The surface that this nanobody covers on a DUF1694 domain-containing protein from Bacillaceae is built from helices and loops. The helices present mostly nonpolar side chains, while the loops beside them are rich in acidic residues. None of the binders described here has been made or assayed: structures and binding effects alike are computed predictions.

Target sequence: MANVNEDIKRVLDAGIHGTPELKPAEKALYLSTFRERVFVALTKRQVAQQAVYKEVKQELKGIRNGILFLNGDLPYSMLSKYIKEASKVSLSFEIVNDKETDTPLGLVLASKQDAVEREEIFVHDDFFQLD

Starting nanobody sequence: EVQLVESGGGLVQPGGSLRLSCAASGFAILAHRMYWVRQAPGKGLEWVSEIGPLEGSIKYADSVEGRFTISRDNAKNTLYLQMNSLRPEDTAVYYCAKGKKGSRGGLSGIESRGQGTLVTVSS

Predicted structure:
Amino acid sequence: MANVNEDIKRVLDAGIHGTPELKPAEKALYLSTFRERVFVALTKRQVAQQAVYKEVKQELKGIRNGILFLNGDLPYSMLSKYIKEASKVSLSFEIVNDKETDTPLGLVLASKQDAVEREEIFVHDDFFQLD
Amino acid sequence: EVQLVESGGGLVQPGGSLRLSCAASGFAILAHRMYWVRQAPGKGLEWVSEIGPLEGSIKYADSVEGRFTISRDNAKNTLYLQMNSLRPEDTAVYYCAKGKKGSRGGLSGIESRGQGTLVTVSS
Repeated sequence: MANVNEDIKRVLDAGIHGTPELKPAEKALYLSTFRERVFVALTKRQVAQQAVYKEVKQELKGIRNGILFLNGDLPYSMLSKYIKEASKVSLSFEIVNDKETDTPLGLVLASKQDAVEREEIFVHDDFFQLD
Repeated sequence: EVQLVESGGGLVQPGGSLRLSCAASGFAILAHRMYWVRQAPGKGLEWVSEIGPLEGSIKYADSVEGRFTISRDNAKNTLYLQMNSLRPEDTAVYYCAKGKKGSRGGLSGIESRGQGTLVTVSS
């Protein structure tokens, strides 16, 4: 179980054929999108840091048909710096609220429609916590 | 309808091993903090282990760390507890549980649980 991204992708693919609860769960966990569309994701703790993550800035420079999803459980003051970055490249954003699922993700930058199938979508630093 | 069904309990000798299973339906275990708790005869509930959503943090009670392993098979929507080096004091009914949104863990974080499976460790 060393590659959590690969295991999650395999599980979500299997949900099409056997476990109907997995499709709604995937969208809830990835802030309204599917894992396969994700360019980069940050945990809530990473979004809470003062600085905008360079990995997000770098992806924003190259994205054509993307959208920025932000976790509505976080105060707007923590989200606004990322909204400004999306605005600089005219990229749409959405603040996502979910009453049931406690996703650890604070930000998901994704394609609107294309599978990009990134092997690694997380930033592994001192603030990376999936809880 | 949320359901949790534990199985795999039984009688084992000290030093033995068991694997408990918890089949979940009505929700995806991948999207929730999941727990194992136990209740020894005549005692209150004891938190044993938990695993966060998206394969988040895994934690164990000091009394079981190094001997028990929590895991899940998200495709089968099933939570597991591998129990090795079992001791008589591990004798209890073991429950699988689903966590509340926003909880930080521990017993207060539990929203629902199954009916339990009995583990008896006796020489």

Numbering is sequential along each chain rather than by an antibody scheme. At the start, the binder's CDR1 lies against target Ile8, Glu21, Leu22 and Leu29. CDR2 reaches from the helices to target Pro104 and Asp131, and CDR3 meets target Asp73 and the loop from Asp98 to Asp102. Each round alters the baseline, the best design so far, and is judged against it.

## Round 1: p.Leu54Tyr/p.Gly56Lys

The p.Leu54Tyr/p.Gly56Lys variant is predicted to bind the target worse. In the baseline's CDR2, Leu54 rests against target Ile8, Leu29 and Pro104, while Gly56 grazes target Leu130. The variant cannot be placed reliably, so its contacts are unknown. Either larger side chain could crowd this nonpolar patch, and neither is kept.

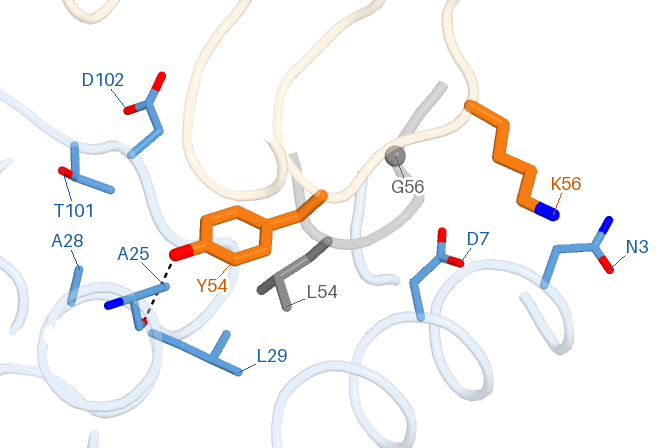
The p.Leu54Tyr/p.Gly56Lys changes near target Asp7, Leu29 and Asp102, with old side chains in gray, new ones in orange and target residues in blue. Each close-up shows one of several predicted models, with close polar atoms joined by dashes; some don't hold up in repeat predictions, and the text doesn't count them.

## Round 2: p.Leu30Phe/p.Arg33Phe

The computed affinity of p.Leu30Phe/p.Arg33Phe comes out behind that of the baseline. In CDR1, Leu30 lies against target Ile8 and Leu29, and Arg33 just reaches target Asp131. No dependable arrangement emerges with the phenylalanines. Added bulk at position 30 or lost charge at 33 could be responsible, and the starting design stays.

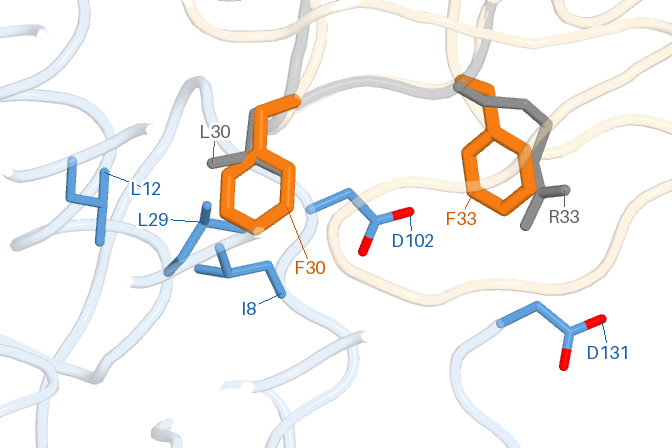
The p.Leu30Phe/p.Arg33Phe variant laid onto the baseline pose, with target Ile8, Leu29 and Asp131.

## Round 3: p.Ser57Gly

The p.Ser57Gly variant is expected to bind the target better. Ser57 in CDR2 touches and hydrogen-bonds to target Asp131, whereas glycine only brushes it. Binder Arg33 now forms a salt bridge with that aspartate. Binder Ala31 also gains contact with target Ala25, while binder Pro53 eases off target Pro104. Removing the serine may free the carboxylate for a charged partner. Gly57 enters the baseline.

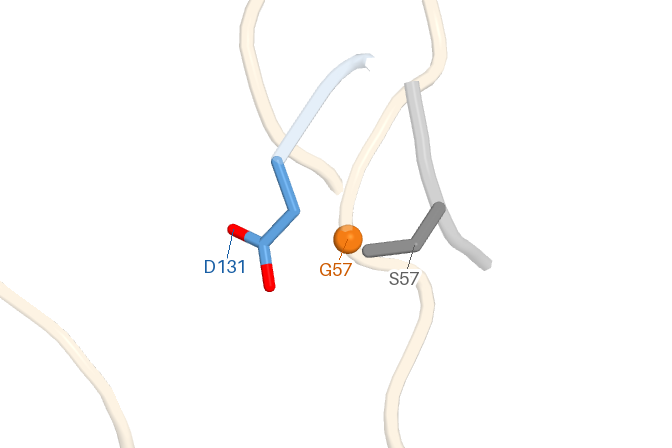
The p.Ser57Gly change beside target Asp131.

## Round 4: p.Lys101Tyr/p.Gly102Tyr

The p.Lys101Tyr/p.Gly102Tyr form is modelled to grip the target far less tightly. In CDR3, Lys101 makes a salt bridge with target Asp73, hydrogen-bonds to the backbone of target Asp98 and runs along the loop from Lys99 to Asp102. The backbone of binder Gly102 hydrogen-bonds to target Asp102. The variant has no trustworthy placement and is dropped. A neutral ring seems a poor substitute for a flexible cation among these acids, though the two changes are not separated here.

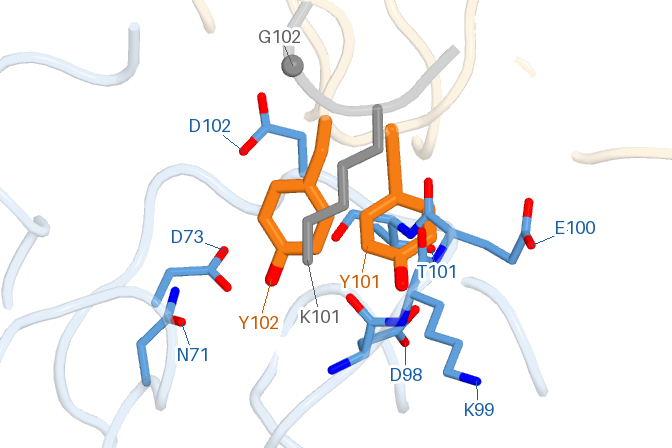
The p.Lys101Tyr/p.Gly102Tyr variant overlaid on the baseline pose, with target Asp73 and Asp98 through Asp102.

## Round 5: p.Leu54Thr/p.Gly56Phe

After p.Leu54Thr/p.Gly56Phe, the predicted affinity is far lower. Binder Leu54 now sits among target Leu29, Pro104, Leu105 and Leu130, with binder Gly56 skimming Leu130. How the variant would dock is unclear. The shorter, more polar threonine may cover this patch poorly, or the phenylalanine may lack room. The baseline stands.

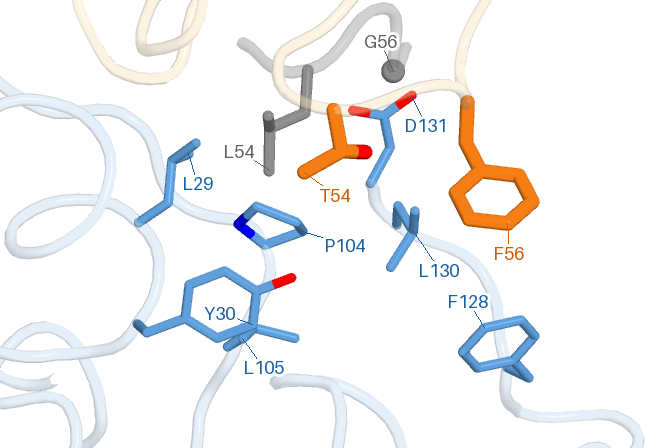
The p.Leu54Thr/p.Gly56Phe changes with target Leu29, Pro104, Leu105 and Leu130.

## Round 6: p.Leu54Glu

Carrying p.Leu54Glu, the binder forms a predicted interaction far weaker than the baseline's. This change isolates the leucine that contacts target Leu29, Pro104, Leu105 and Leu130, and it leaves no convincing bound arrangement. A carboxylate here would probably have to shed water without gaining a compensating partner. Leucine stays.

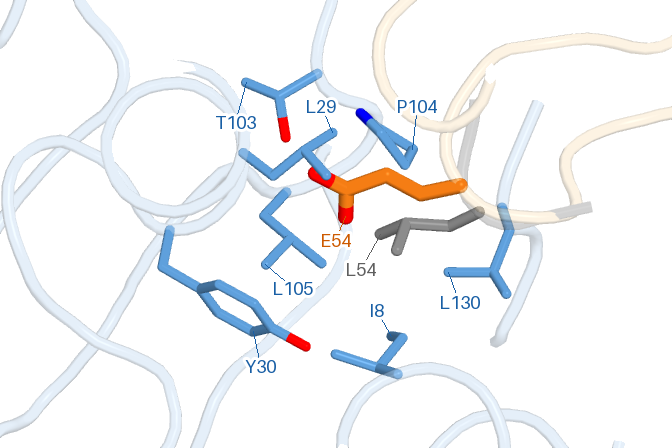
The p.Leu54Glu variant laid onto the baseline pose, among target Leu29, Tyr30, Pro104 and Leu105.

## Round 7: p.Ala28Ser

The p.Ala28Ser variant is predicted to bind the target about the same. Ala28 in CDR1 nestles against target Glu21 and Leu22, while serine makes only glancing contact with target Glu21 and Ala25. This partly polar helix surface appears to tolerate either small residue. The baseline keeps alanine.

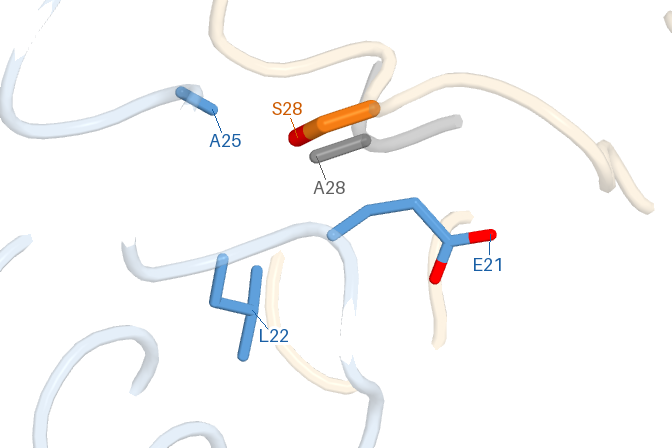
The p.Ala28Ser change next to target Glu21, Leu22 and Ala25.

## Round 8: p.Leu54Asp/p.Glu55Arg

Set against the baseline, the computed affinity of p.Leu54Asp/p.Glu55Arg comes out far behind. Binder Leu54 occupies the nonpolar patch around target Leu29 and Pro104, whereas its neighbour Glu55 has no lasting target contact. The variant's position is unresolved, and it is discarded. An acid at position 54 could account for the loss, as in round 6, leaving the arginine's effect unknown.

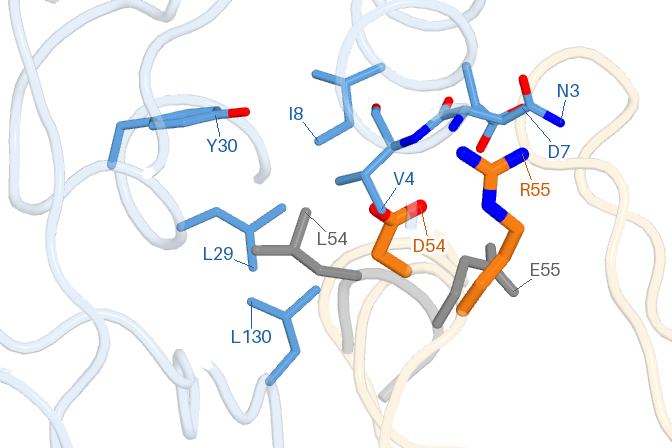
The p.Leu54Asp/p.Glu55Arg variant superposed on the baseline pose, with target Val4, Asp7, Ile8 and Leu29.

## Round 9: p.Arg33Lys/p.Lys101Asn

The p.Arg33Lys/p.Lys101Asn variant is expected to bind the target far worse. Both original residues make salt bridges, binder Arg33 to target Asp131 and binder Lys101 to target Asp73. The new contacts cannot be assigned with confidence. Lysine keeps arginine's charge but lacks its broad hydrogen-bonding head, while asparagine gives up both charge and reach. Either loss might matter, and neither change is retained.

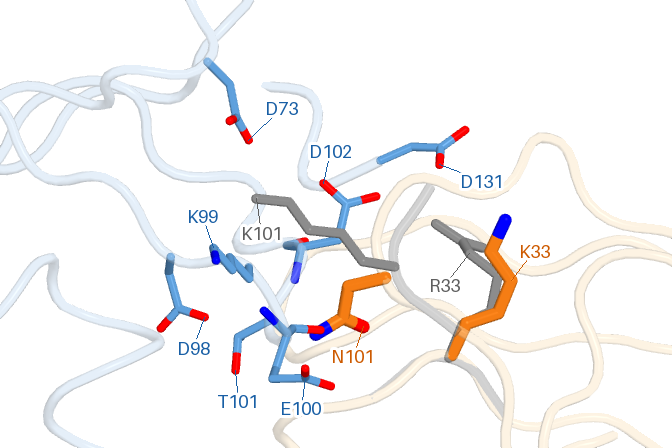
The p.Arg33Lys/p.Lys101Asn variant laid onto the baseline pose, with target Asp73, Asp98, Asp102 and Asp131.

## Round 10: p.Leu54Val

The p.Leu54Val form is modelled to grip the target far less tightly. Leucine's contacts with target Leu29, Pro104, Leu105 and Leu130 give way to an uncertain placement. Valine is nonpolar too, but it is shorter and branches closer to the backbone, suggesting that the patch requires reach and shape as well as hydrophobicity. The baseline is unchanged.

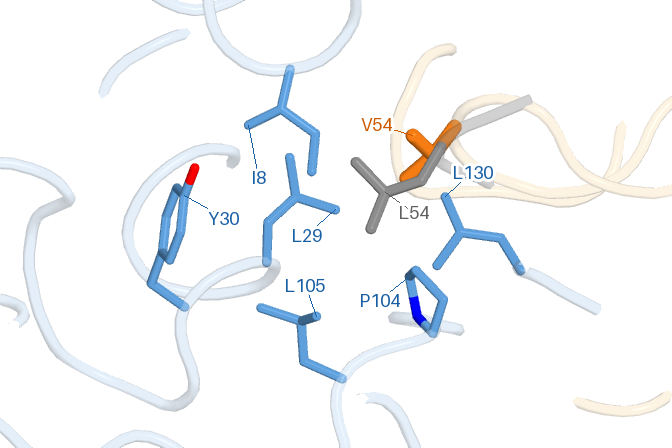
The p.Leu54Val change among target Leu29, Pro104, Leu105 and Leu130.

## Round 11: p.Arg33Tyr

After p.Arg33Tyr, the predicted affinity is much lower. Tyrosine cannot reproduce the salt bridge from binder Arg33 to target Asp131, and no reliable complex emerges. The charge pair is therefore likely to matter, although a poor fit of the ring could also contribute. Arginine is kept.

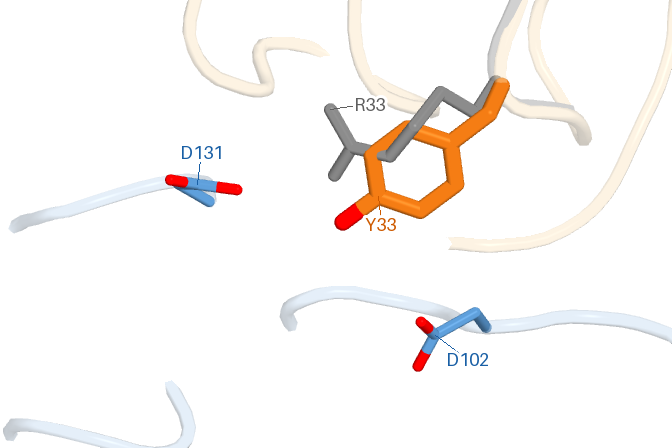
The p.Arg33Tyr variant overlaid on the baseline pose, near target Asp102 and Asp131.

## Round 12: p.Arg104Lys

Carrying p.Arg104Lys, the binder forms a computed interaction weaker than the baseline's. Arg104 in CDR3 makes a salt bridge with target Asp102, but lysine finds no steady partner, and binder Ala28 loses its contact with target Leu22. Positive charge alone apparently does not preserve this bridge, perhaps because lysine is shorter. The change is set aside.

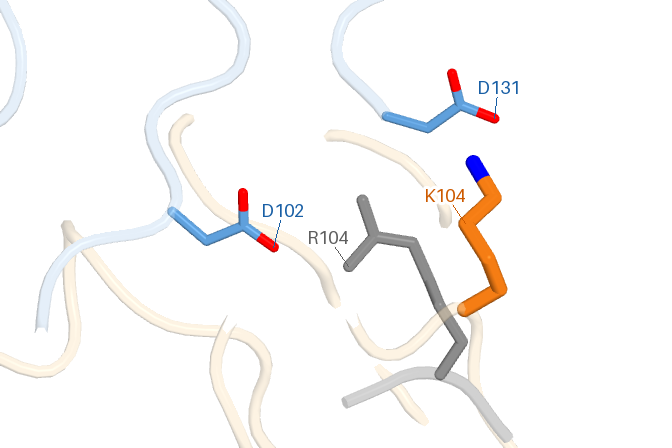
The p.Arg104Lys change with target Asp102 and Asp131.

## Round 13: p.Pro53Phe

The p.Pro53Phe variant is predicted to bind the target far worse. Pro53 in CDR2 only lightly contacts target Leu29, Asp102, Pro104 and Leu130, and the variant cannot be positioned with any assurance. Such faint contacts do not explain so large a loss. Proline, which stays, may shape the loop that presents binder Leu54, or the ring may simply not fit.

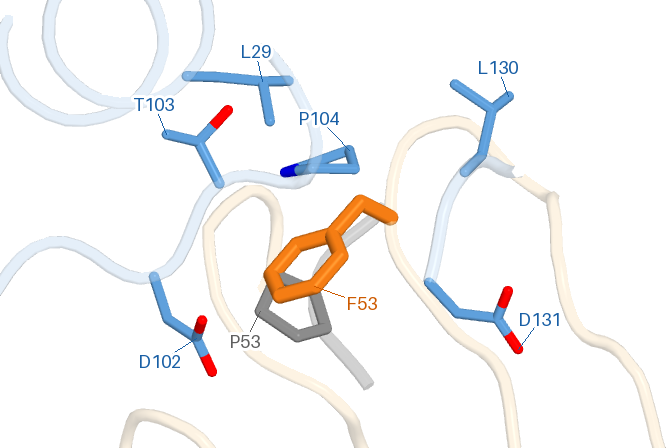
The p.Pro53Phe change near target Leu29, Asp102, Pro104 and Leu130.

## Round 14: p.Gly102Phe

The computed affinity of p.Gly102Phe comes out roughly even with the baseline's. Glycine's backbone hydrogen bond to target Asp102 is replaced by phenylalanine lying against target Asp102 and Thr103, and the binder shifts. Binder Leu30 gains contact with target Glu26, binder Leu54 meets target Tyr30, and binder Glu55 forms a salt bridge with target Arg35.

In exchange, binder Ala28 and Ala31 lose target Leu22 and Ala25 respectively, and binder Lys101 loses its bridge to target Asp73. Gains and losses seem to cancel, and glycine remains.

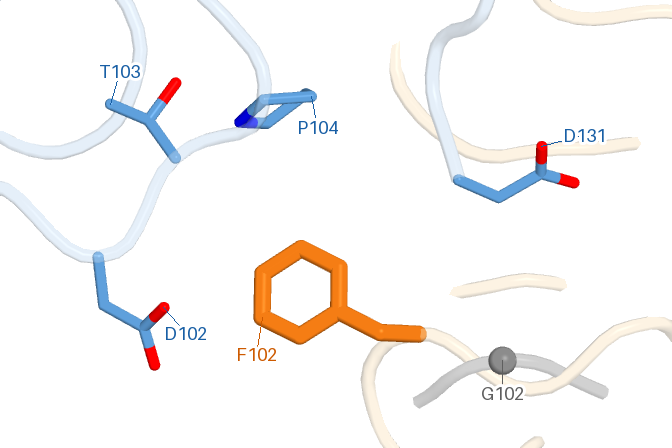
The p.Gly102Phe change with the old binder laid onto the new pose, beside target Asp102, Thr103 and Pro104.

## Round 15: p.Glu55Leu

The p.Glu55Leu variant is expected to bind the target better. Where Glu55 in CDR2 has no persistent contact, leucine settles against target Pro104, Phe122 and Phe128 and makes a backbone hydrogen bond to target Gln129. The gain plausibly comes from covering nonpolar rings that offer a carboxylate little, extending the hydrophobic contact beside binder Leu54. Leu55 joins Gly57 in the baseline.

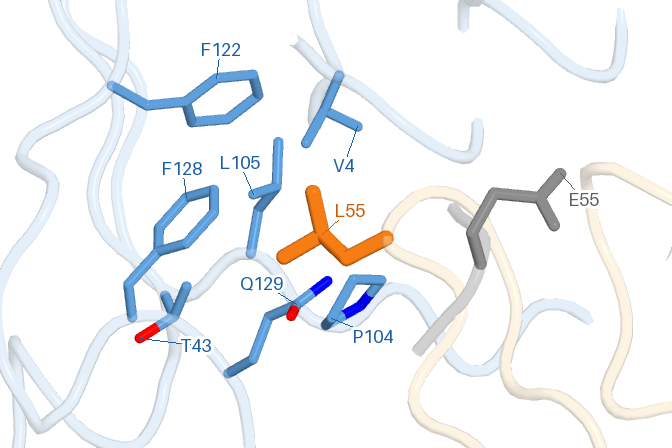
The p.Glu55Leu change with target Pro104, Phe122, Phe128 and Gln129.

## Round 16: p.Leu30Ile

The p.Leu30Ile form is modelled to grip the target about as tightly. Leu30 in CDR1 leans on target Leu29, and isoleucine keeps that contact while also reaching target Val11. The helical surface seems to accept either isomer, with no clear benefit from the added contact. Leucine is retained.

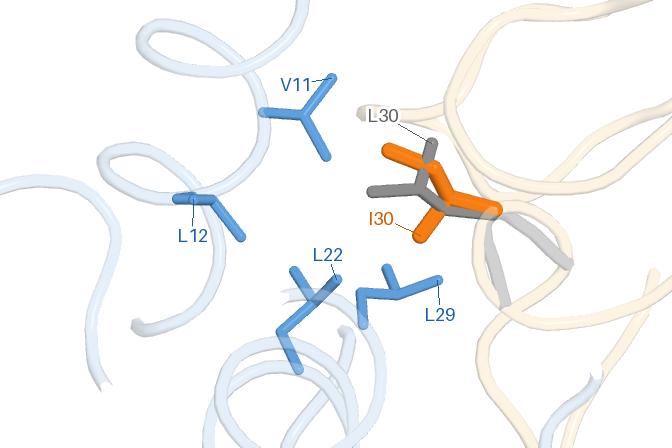
The p.Leu30Ile change among target Val11, Leu12, Leu22 and Leu29.

## Round 17: p.Gly57Val/p.Arg104Gly

After p.Gly57Val/p.Arg104Gly, the predicted affinity is higher. Binder Gly57 has no regular target contact in this baseline, whereas valine rests against target Gln129. Binder Arg104 bridges to target Asp102 but also lies near the like charge of target Lys44, and glycine gives up both interactions. New packing, relief of repulsion or both may explain the gain, so neither change can be credited alone. Both are carried forward.

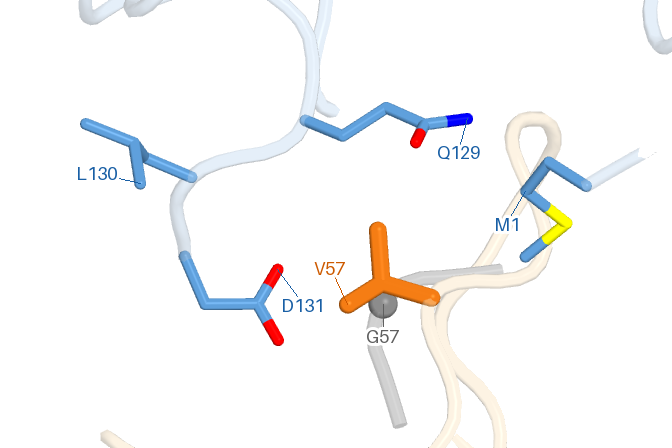
The p.Gly57Val change near target Gln129, Leu130 and Asp131.

## The resulting design

The best design overall carries p.Glu55Leu/p.Ser57Val/p.Arg104Gly relative to the start. It is predicted to bind far better than the starting nanobody, and its interface is modelled with confidence.

Final nanobody sequence: EVQLVESGGGLVQPGGSLRLSCAASGFAILAHRMYWVRQAPGKGLEWVSEIGPLLGVIKYADSVEGRFTISRDNAKNTLYLQMNSLRPEDTAVYYCAKGKKGSGGGLSGIESRGQGTLVTVSS

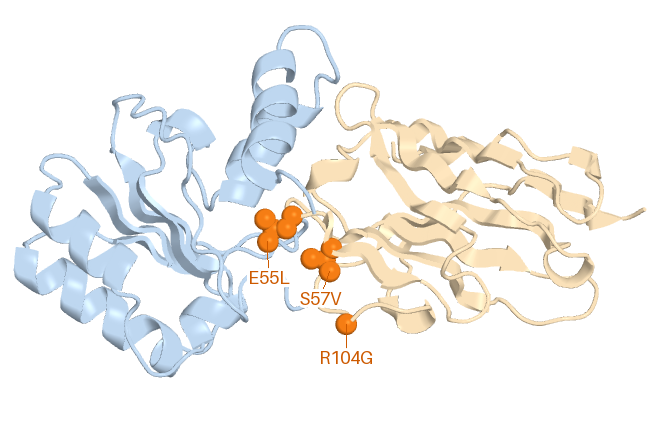
The whole final complex, with the target in pale blue, the binder in pale orange and side chains that differ from the start as orange spheres.

## What this target wants from a binder

The predictions favor adjacent leucines in CDR2. In the final complex, binder Leu54 covers target Ile8, Leu29, Tyr30, Pro104 and Leu105, and binder Leu55 extends that cover to target Phe122 and Phe128. They also favor proline at binder position 53. At position 57, glycine is preferred to serine, and valine does better still when accompanied by glycine at 104.

Toward the acidic loops, the predictions favor long, positive side chains at particular binder sites: Arg33, which pairs with target Asp131 in intermediate designs though not evidently in the final one, and Lys101, which engages target Asp73 and the Asp98 to Asp102 loop. The case for Lys101 rests on its contacts and on paired changes only. Binder positions 28, 30 and 102 are more forgiving, accepting serine, isoleucine and phenylalanine respectively with little predicted effect.

The changes to avoid, by these predictions, are an acidic or shorter side chain at binder position 54, an aromatic ring at 33 or 53 and, less certainly, a neutral replacement for Lys101.